A binder for this site on the halobacterial output domain-containing protein faces mixed chemistry: a strand edge offering backbone hydrogen bonds, a neighbouring patch of nonpolar side chains, and charged groups along the rim.

Target sequence: MDRLFPATYSAGDPRSNVVENGTSHRIDDDETPVQVVVDAVATAENQDATSLSPIYNVVASDALNRLLADNQGDVEVSFTYHGYQVAASSAEVVLKPVE

Starting minibinder, 94 residues: PPPRRRFRIEIEIDQRFEFTLEKDGDDIFLVLEAPGGLRMRINLRRFRSERSFRDMLELAAKFNDGPLSDEEFERRFERAKRLLRDALEAFLNQ

Predicted complex (target, then binder):
Amino acid sequence: MDRLFPATYSAGDPRSNVVENGTSHRIDDDETPVQVVVDAVATAENQDATSLSPIYNVVASDALNRLLADNQGDVEVSFTYHGYQVAASSAEVVLKPVE
Amino acid sequence: PPPRRRFRIEIEIDQRFEFTLEKDGDDIFLVLEAPGGLRMRINLRRFRSERSFRDMLELAAKFNDGPLSDEEFERRFERAKRLLRDALEAFLNQ
């Protein structure tokens, strides 16, 4: 029955929303911003996260996670990763294709 | 137009960063940009934690393979605080 009722599946997943010019991904309390960035890009590229180049080649991952967690609402960091412009705050990650 | 001033901060590890102070209403924003598209925008009115300022500096400069001694990091942190304080004073005295 589970595969015949996608509405329950759809209604229970508030993790991402389509926003103007991009996709917003919520950061839950048990996730880090870096984890959400990598997972969101992997999903957008239809690849496993392990197939992506390591995000630590682009940003200091631990510093990003601490900075955003400790400064809710006051800091935004953006960078390019795997062909997406990433904008991360304490609550969400927004991906937009470059250009 | 809101007053705008550019200052250049050299991060000793391996990159130069340029920062800009911008005023928007009662808020002052620090904008840091680095090569490769890293950009941070920080509302200084609410950004008060020394720990968070340390994290910002670490993010702005790429982390070395080895740890810095506590003494070396403190010297860099104090220098960065002085540079920011001087820039804010200059920005506000225009």
């Amino acid at each position: 029955m589970d595969r015949l009722f996608p509405a329950t599946y759809s209604a229970g997943d508030p993790r991402s929303n389509v926003v103007e010019n991009g996709t917003s991904h919520r950061i839950d309390d048990d996730e880090t911003p870096v984890q959400v960035v990598v997972d969101a890009v992997a999903t957008a590229e239809n690849q496993d996260a392990t197939s992506l180049s390591p995000i630590y080649n682009v940003v200091a991952s631990d510093a990003l996670n601490r900075l955003l967690a400790d400064n809710q609402g006051d800091v935004e960091v953006s960078f390019t990763y795997h062909g997406y412009q990433v904008a991360a705050s304490s609550a969400e990650v927004v991906l937009k294709p470059v250009e | 137009p809101p007053p705008r001033r550019r200052f250049r901060i050299e991060i000793e590890i391996d990159q130069r960063f340029e920062f800009t102070l911008e005023k928007d209403g009662d808020d002052i924003f620090l904008v840091l940009e680095a090569p490769g598209g890293l950009r941070m925008r920080i509302n200084l009115r609410r950004f008060r934690s020394e720990r968070s300022f340390r994290d910002m500096l670490e993010l702005a400069a790429k982390f070395n393979d080895g740890p810095l001694s506590d003494e070396e990091f403190e010297r860099r942190f104090e220098r960065a605080k002085r540079l920011l304080r001087d820039a804010l004073e200059a920005f506000l005295n225009q």

Every structure and every shift in binding described here is computed, and none is measured. Each design makes two changes to the template, the best binder so far, and they are carried forward only where stated.

## Design 1

Binder Gly36 has no steady partner, and Gly37 grazes target Ser78, Phe79 and Thr80. Are p.Gly36Val and p.Gly37Arg a good or bad idea for binding?

Prediction: A bad idea; binding drops sharply. No reliable pose emerges. The glycines may permit a turn into the binder's pairing strand that larger residues resist.

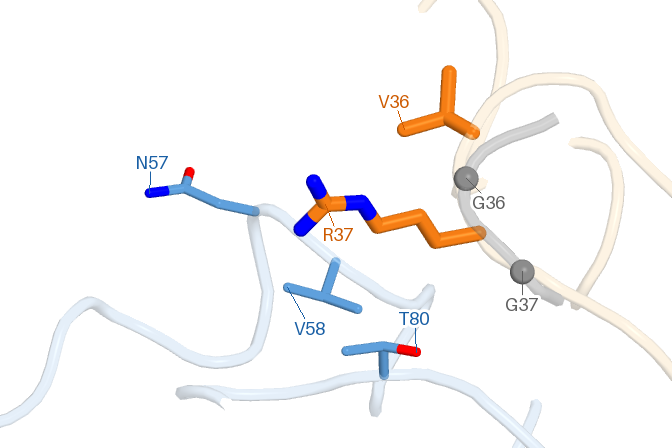
Changes p.Gly36Val and p.Gly37Arg on the template's pose, with old residues gray, new ones orange, and target Asn57, Val58 and Thr80 blue. Dashes in these pictures mark polar contacts in a single prediction; a bond that most other predictions lack is treated as absent in the text.

## Design 2

Binder Leu59, in a helix, rests against target Ala60, Ala63, Leu64 and Val77, while Lys62 brushes target Asn57. Do p.Leu59Asp and p.Lys62Thr make a stronger or weaker binder?

Prediction: A far weaker one. It cannot be placed with confidence, plausibly because burying aspartate's charge in a nonpolar patch is costly.

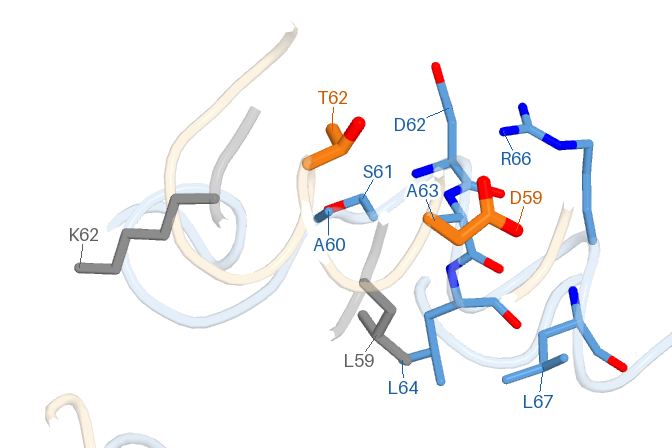
Changes p.Leu59Asp and p.Lys62Thr on the template's pose, near target Ala60, Ala63 and Leu64.

## Design 3

Binder Ile42 lies against target Val75, and Ser52 hydrogen-bonds to target Asn71. Is binding gained or reduced with p.Ile42Leu and p.Ser52Val?

Prediction: Neither; it is about unchanged. The leucine only skims target Asp74 and Val75, but the valine meets Asn71, and binder Met56 gains target Leu67. Small gains and losses may cancel.

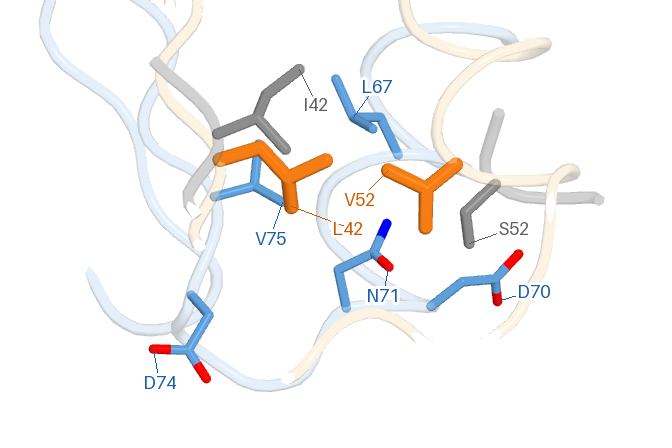
Changes p.Ile42Leu and p.Ser52Val beside target Leu67, Asn71 and Val75.

## Design 4

Binder Glu58 touches target Ala63 and forms a salt bridge with Arg66; binder Leu59 covers the nonpolar patch. What impact do p.Glu58Lys and p.Leu59Tyr have on binding?

Prediction: Negative, most likely. Tyrosine stays on the patch and hydrogen-bonds to target Ala60's backbone, but lysine finds no steady partner. The pose shifts, and binder Asp55 loses its own bridge to target Arg66. Added bulk or charge repulsion could be responsible.

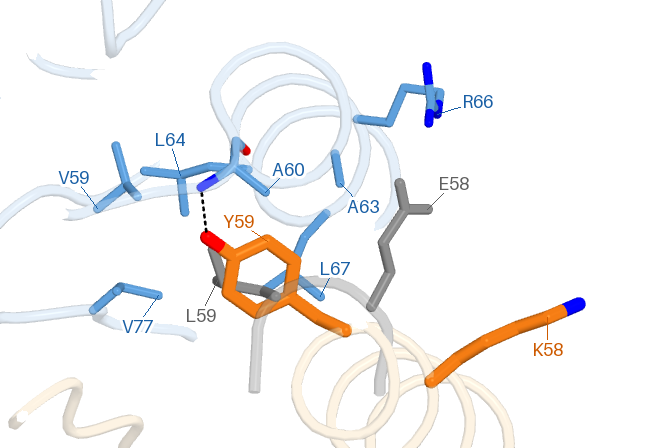
Changes p.Glu58Lys and p.Leu59Tyr beside target Ala60, Ala63 and Arg66.

## Design 5

Binder Asp55 lies against target Arg66 and Leu67 and, like binder Glu58, pairs with that arginine's charge. If we make p.Asp55Ser and p.Glu58Pro, do we lose affinity?

Prediction: Yes, affinity falls steeply. No dependable complex appears. Both acidic partners of the arginine are gone, and proline probably disturbs the helix.

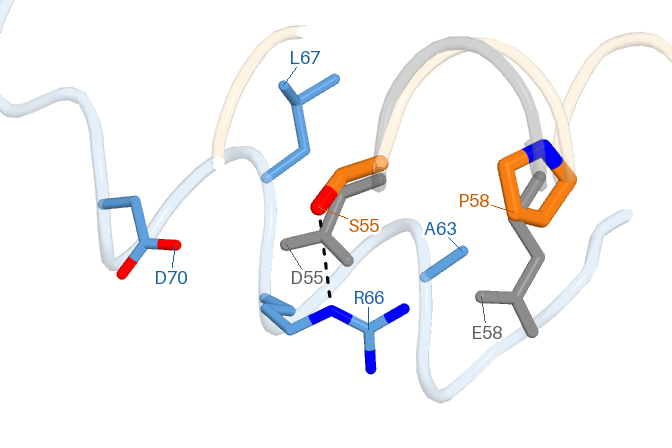
Changes p.Asp55Ser and p.Glu58Pro with target Ala63, Arg66, Leu67 and Asp70.

## Design 6

Binder Leu38, on the pairing strand, grazes target Val59 and Val77 through Phe79; binder Glu58 meets target Ala63 and Arg66. Do p.Leu38Val and p.Glu58Phe make the association less stable?

Prediction: Yes, it becomes less stable. Valine skims only target Ser78 and Phe79, while phenylalanine settles on Ala60 in a shifted pose. The valine may be too short, or the ring too bulky.

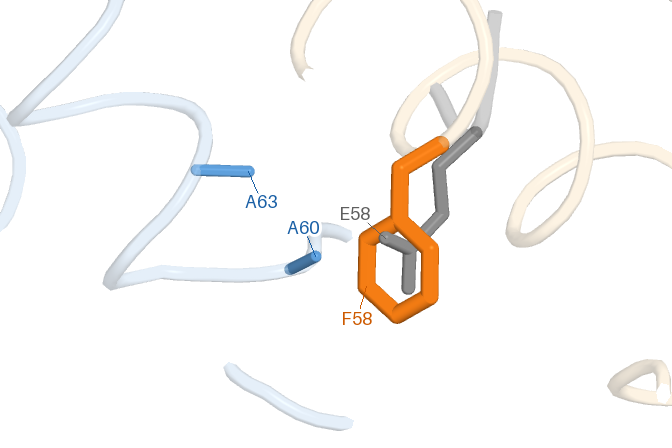
Change p.Glu58Phe near target Ala60 and Ala63, with the template laid onto the new pose.

## Design 7

Binder Asn43 pairs backbone to backbone with target Asp74, and Met56 brushes target Leu67. Good idea or bad: p.Asn43Thr with p.Met56Phe?

Prediction: Neither, really. Binding holds steady. Threonine keeps the backbone bond, which needs no particular side chain, and leans on the aspartate; phenylalanine remains marginal. Binder Arg46 gains a hydrogen bond as binder Ser52 loses one, perhaps an even trade.

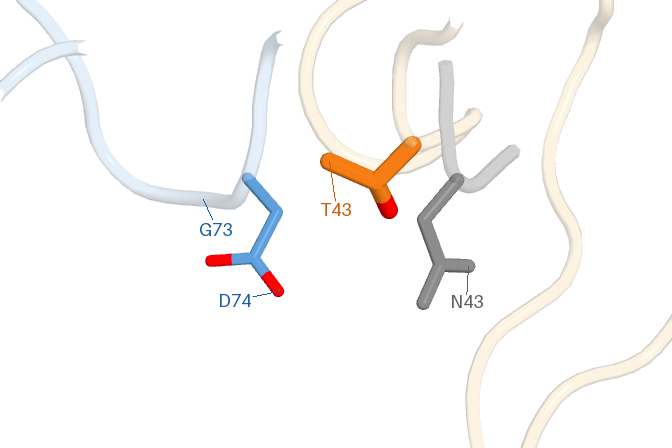
Change p.Asn43Thr beside target Gly73 and Asp74.

## Design 8

Binder Arg41 shares a backbone hydrogen bond with target Glu76, and Asp55 bridges to target Arg66 near the like-charged Asp70. Is the p.Arg41Ala, p.Asp55Glu variant stronger or weaker than the template?

Prediction: Much weaker. Its placement is uncertain. Alanine may support the strand poorly, or the longer glutamate may sit badly among the target's charges.

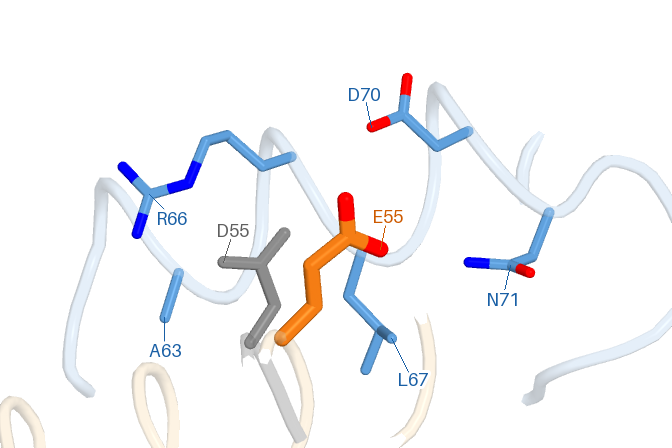
Change p.Asp55Glu on the template's pose, near target Arg66, Leu67 and Asp70.

## Design 9

Binder Arg51 just reaches target Asp70, while binder Leu59 fills the nonpolar patch. Is binding gained or reduced with p.Arg51Met and p.Leu59Pro?

Prediction: Reduced. Methionine has no lasting contact, and proline only grazes target Ala60. The pose moves and binder Asp55 and Glu58 lose packing, consistent with proline distorting the helix.

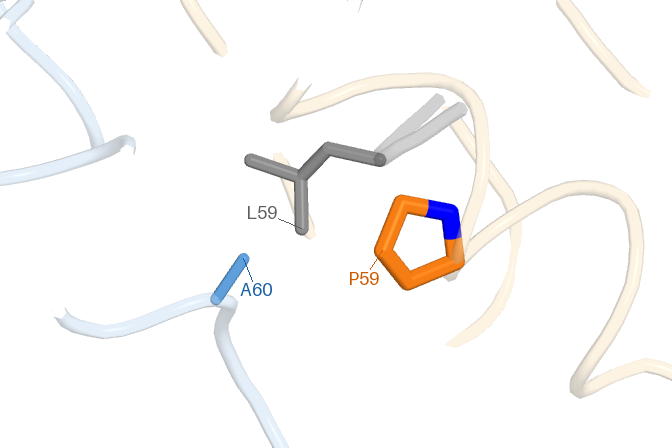
Change p.Leu59Pro near target Ala60, with the template laid onto the new pose.

## Design 10

Binder Arg6, in the first strand, has no steady target contact; binder Glu58 touches target Ala63 and bridges to Arg66. How do p.Arg6His and p.Glu58Ile affect binding?

Prediction: Positively, most likely, and both changes enter the template. Histidine stays clear of the target, and isoleucine keeps the Ala63 contact without the salt bridge. A compact nonpolar group may suit that alanine better, though neither change is tested alone.

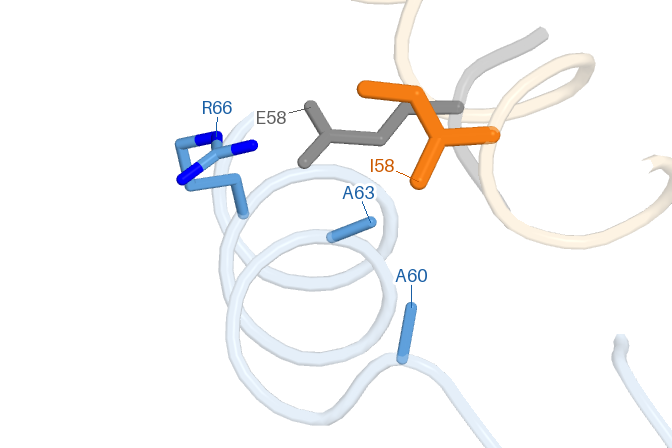
Change p.Glu58Ile beside target Ala60, Ala63 and Arg66.

## Design 11

Binder Leu38 now skims target Val77 through Phe79, and Asn43 both touches target Asp74 and pairs with its backbone. Do we lose affinity with p.Leu38Val and p.Asn43Arg?

Prediction: Yes, affinity falls. Arginine adds a salt bridge to target Asp74 and a bond to Gly73's backbone, but valine misses Val77, and binder Arg46 and Phe47 lose packing. Those losses may outweigh the polar gains.

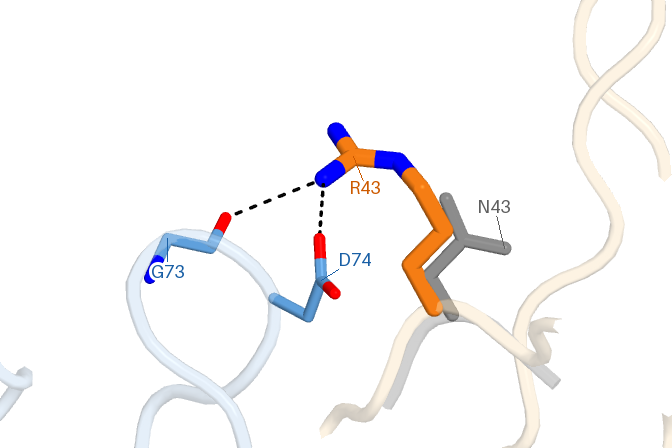
Change p.Asn43Arg beside target Gly73 and Asp74.

## Design 12

Binder Met40 rests on target Val77; binder Asp55 meets target Ala63, Arg66 and Leu67. Do p.Met40Ala and p.Asp55Ser destabilize the association?

Prediction: Yes, greatly. Alanine scarcely reaches the target strand, serine keeps only target Leu67, and binder Phe47 loses that leucine. Thinner packing and the missing salt bridge are likely causes.

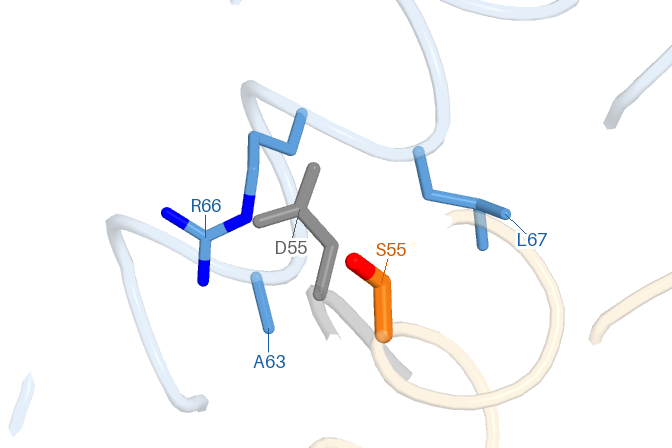
Change p.Asp55Ser beside target Ala63, Arg66 and Leu67.

## Design 13

Binder Asp55 bridges to target Arg66, and Met56 lightly touches target Leu67. Are p.Asp55Trp and p.Met56Gln a good or bad idea?

Prediction: A bad idea; binding drops heavily. No trustworthy pose results. Tryptophan removes the charge pairing and may crowd the target helix, while glutamine could weaken nearby nonpolar packing.

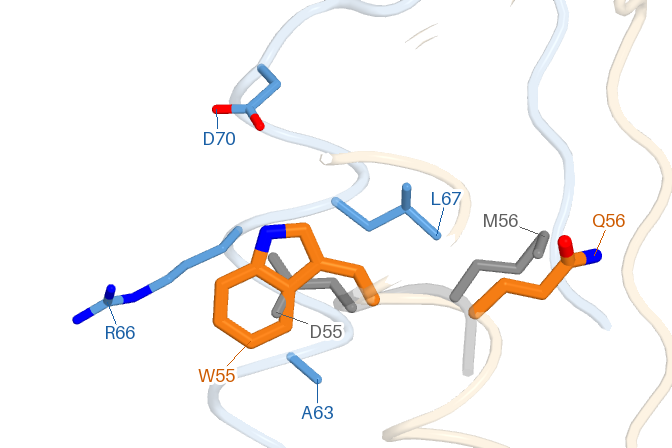
Changes p.Asp55Trp and p.Met56Gln with target Ala63, Arg66, Leu67 and Asp70.

## Design 14

Binder Phe47, in a loop, nestles against target Leu67, Asn71 and Val75; binder Asp55 meets target Ala63, Arg66 and Leu67. Do p.Phe47Trp and p.Asp55Glu give a stronger or weaker binder?

Prediction: A much weaker one. Tryptophan makes no steady contact, and glutamate keeps the salt bridge but loses target Ala63. Fit apparently matters even when chemistry is conserved.

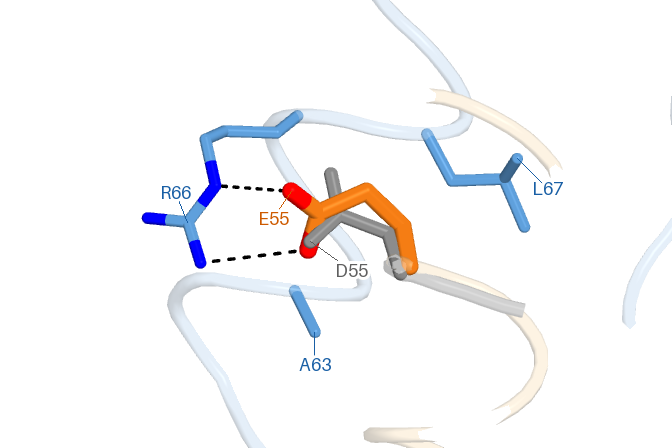
Change p.Asp55Glu beside target Ala63, Arg66 and Leu67.

## Design 15

Binder Leu59 covers target Ala60, Ala63 and Leu64, and binder Phe63 lies on target Val58 and Val59. Is binding gained or reduced with p.Leu59Pro and p.Phe63Ala?

Prediction: Greatly reduced. Proline retains only target Ala60, alanine loses touch, and the pose shifts. New contacts from binder Ser52 and Met56 seem unable to replace the lost nonpolar surface.

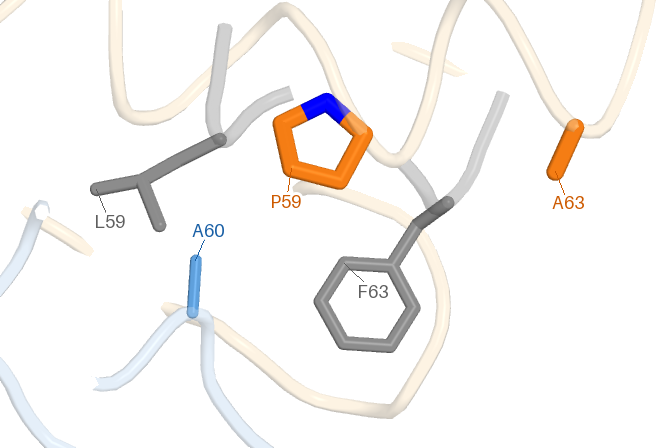
Changes p.Leu59Pro and p.Phe63Ala near target Ala60, with the template laid onto the new pose.

## Design 16

Binder Arg16, in the second strand, has no steady target partner; binder Lys62, in a loop, touches target Val59 and hydrogen-bonds to Tyr56's backbone. What is the impact of p.Arg16Leu and p.Lys62Leu on binding?

Prediction: Positive, most likely, and both join the template. Neither leucine holds a target contact, so direct interactions do not explain the gain. Binder Leu38 gains target Val77 and binder Leu59 gains target Leu67, suggesting an indirect effect.

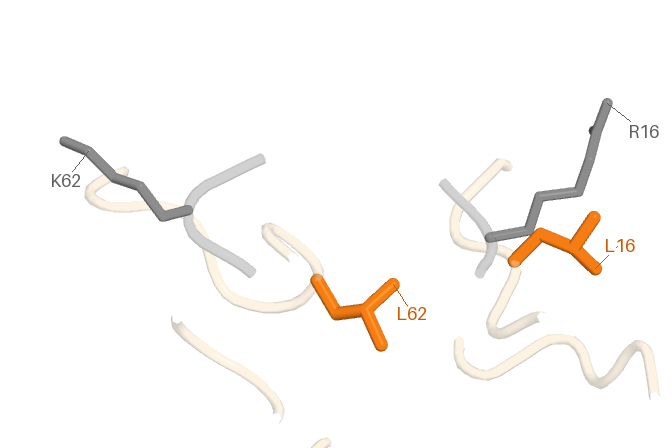
Changes p.Arg16Leu and p.Lys62Leu, with the earlier binder laid onto the new pose and no target residue near enough to draw.

## Design 17

Binder Asp55 still meets target Ala63, Arg66 and Leu67, whereas binder Ala61 has no lasting contact. If we make p.Asp55Ser and p.Ala61Ile, do we lose affinity?

Prediction: Yes, a great deal. Serine touches only target Leu67, isoleucine finds no partner, and the packing just gained disappears. The lost salt bridge is again a suspect.

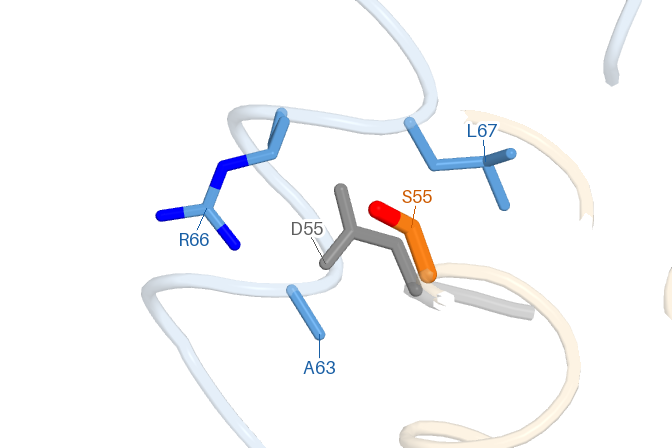
Change p.Asp55Ser facing target Ala63, Arg66 and Leu67.

## Design 18

Binder Phe19, in the second strand, makes no steady target contact, and Ile42 rests on target Val75. Do p.Phe19Ala and p.Ile42Leu make the association less stable?

Prediction: Yes, far less stable. Leucine meets target Asn71 and Val75, but binder Leu38, Phe47 and Leu59 lose some packing. Since Design 3 tolerates p.Ile42Leu, removing a ring that may support the binder's fold is the likelier cause.

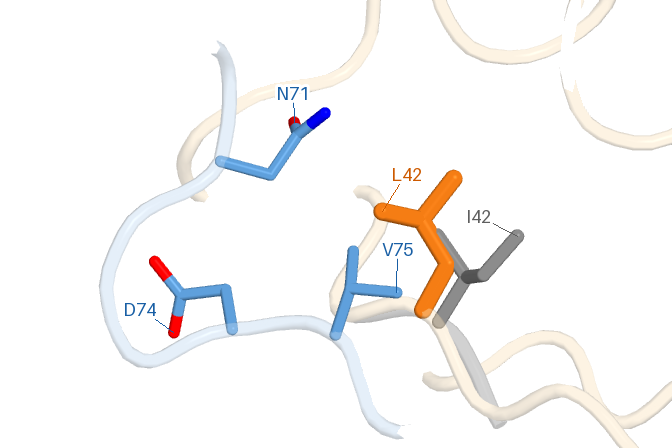
Change p.Ile42Leu beside target Asn71, Asp74 and Val75.

## What does this target want?

The best overall is Design 16, which carries p.Arg6His, p.Arg16Leu, p.Glu58Ile and p.Lys62Leu. It has a confidently modelled interface and is predicted to bind far better than the start.

Final sequence: PPPRRHFRIEIEIDQLFEFTLEKDGDDIFLVLEAPGGLRMRINLRRFRSERSFRDMLILAALFNDGPLSDEEFERRFERAKRLLRDALEAFLNQ

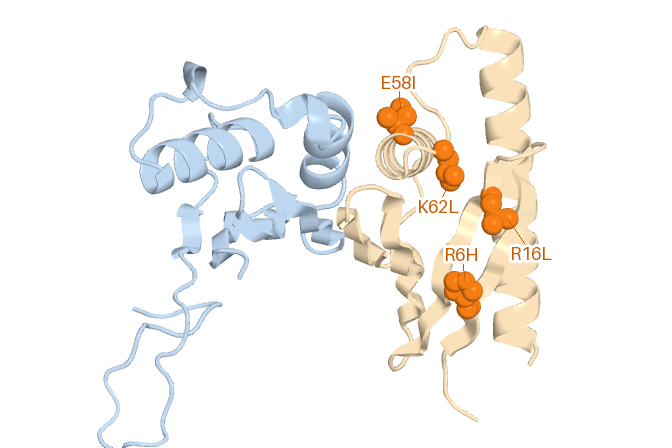
The final complex, with the target pale blue, the binder pale orange and side chains that differ from the start as orange spheres.

The predictions favor a binder strand whose Arg39, Arg41 and Asn43 pair through their backbones with target Ser78, Glu76 and Asp74. Alongside, nonpolar binder Leu38, Met40 and Ile42 cover target Val59, Val75, Val77 and Phe79, and binder Phe47 fits against target Leu67 and Asn71.

On the binder helix, they favor a short acid at 55 facing target Arg66, a compact nonpolar residue at 58 against target Ala63, and leucine at 59 on the nonpolar patch. Binder Arg51 and Ser52 add polar links to target Asp70 and Asn71, though the serine appears replaceable.

Because the changes come in pairs, blame for any single one is an inference. Still, the predictions argue against replacing binder Asp55 or the glycines at 36 and 37, putting proline in the helix or charge at 59, introducing larger rings at 47, 58 or 59, and trimming binder Phe19, Leu38, Met40 or Phe63.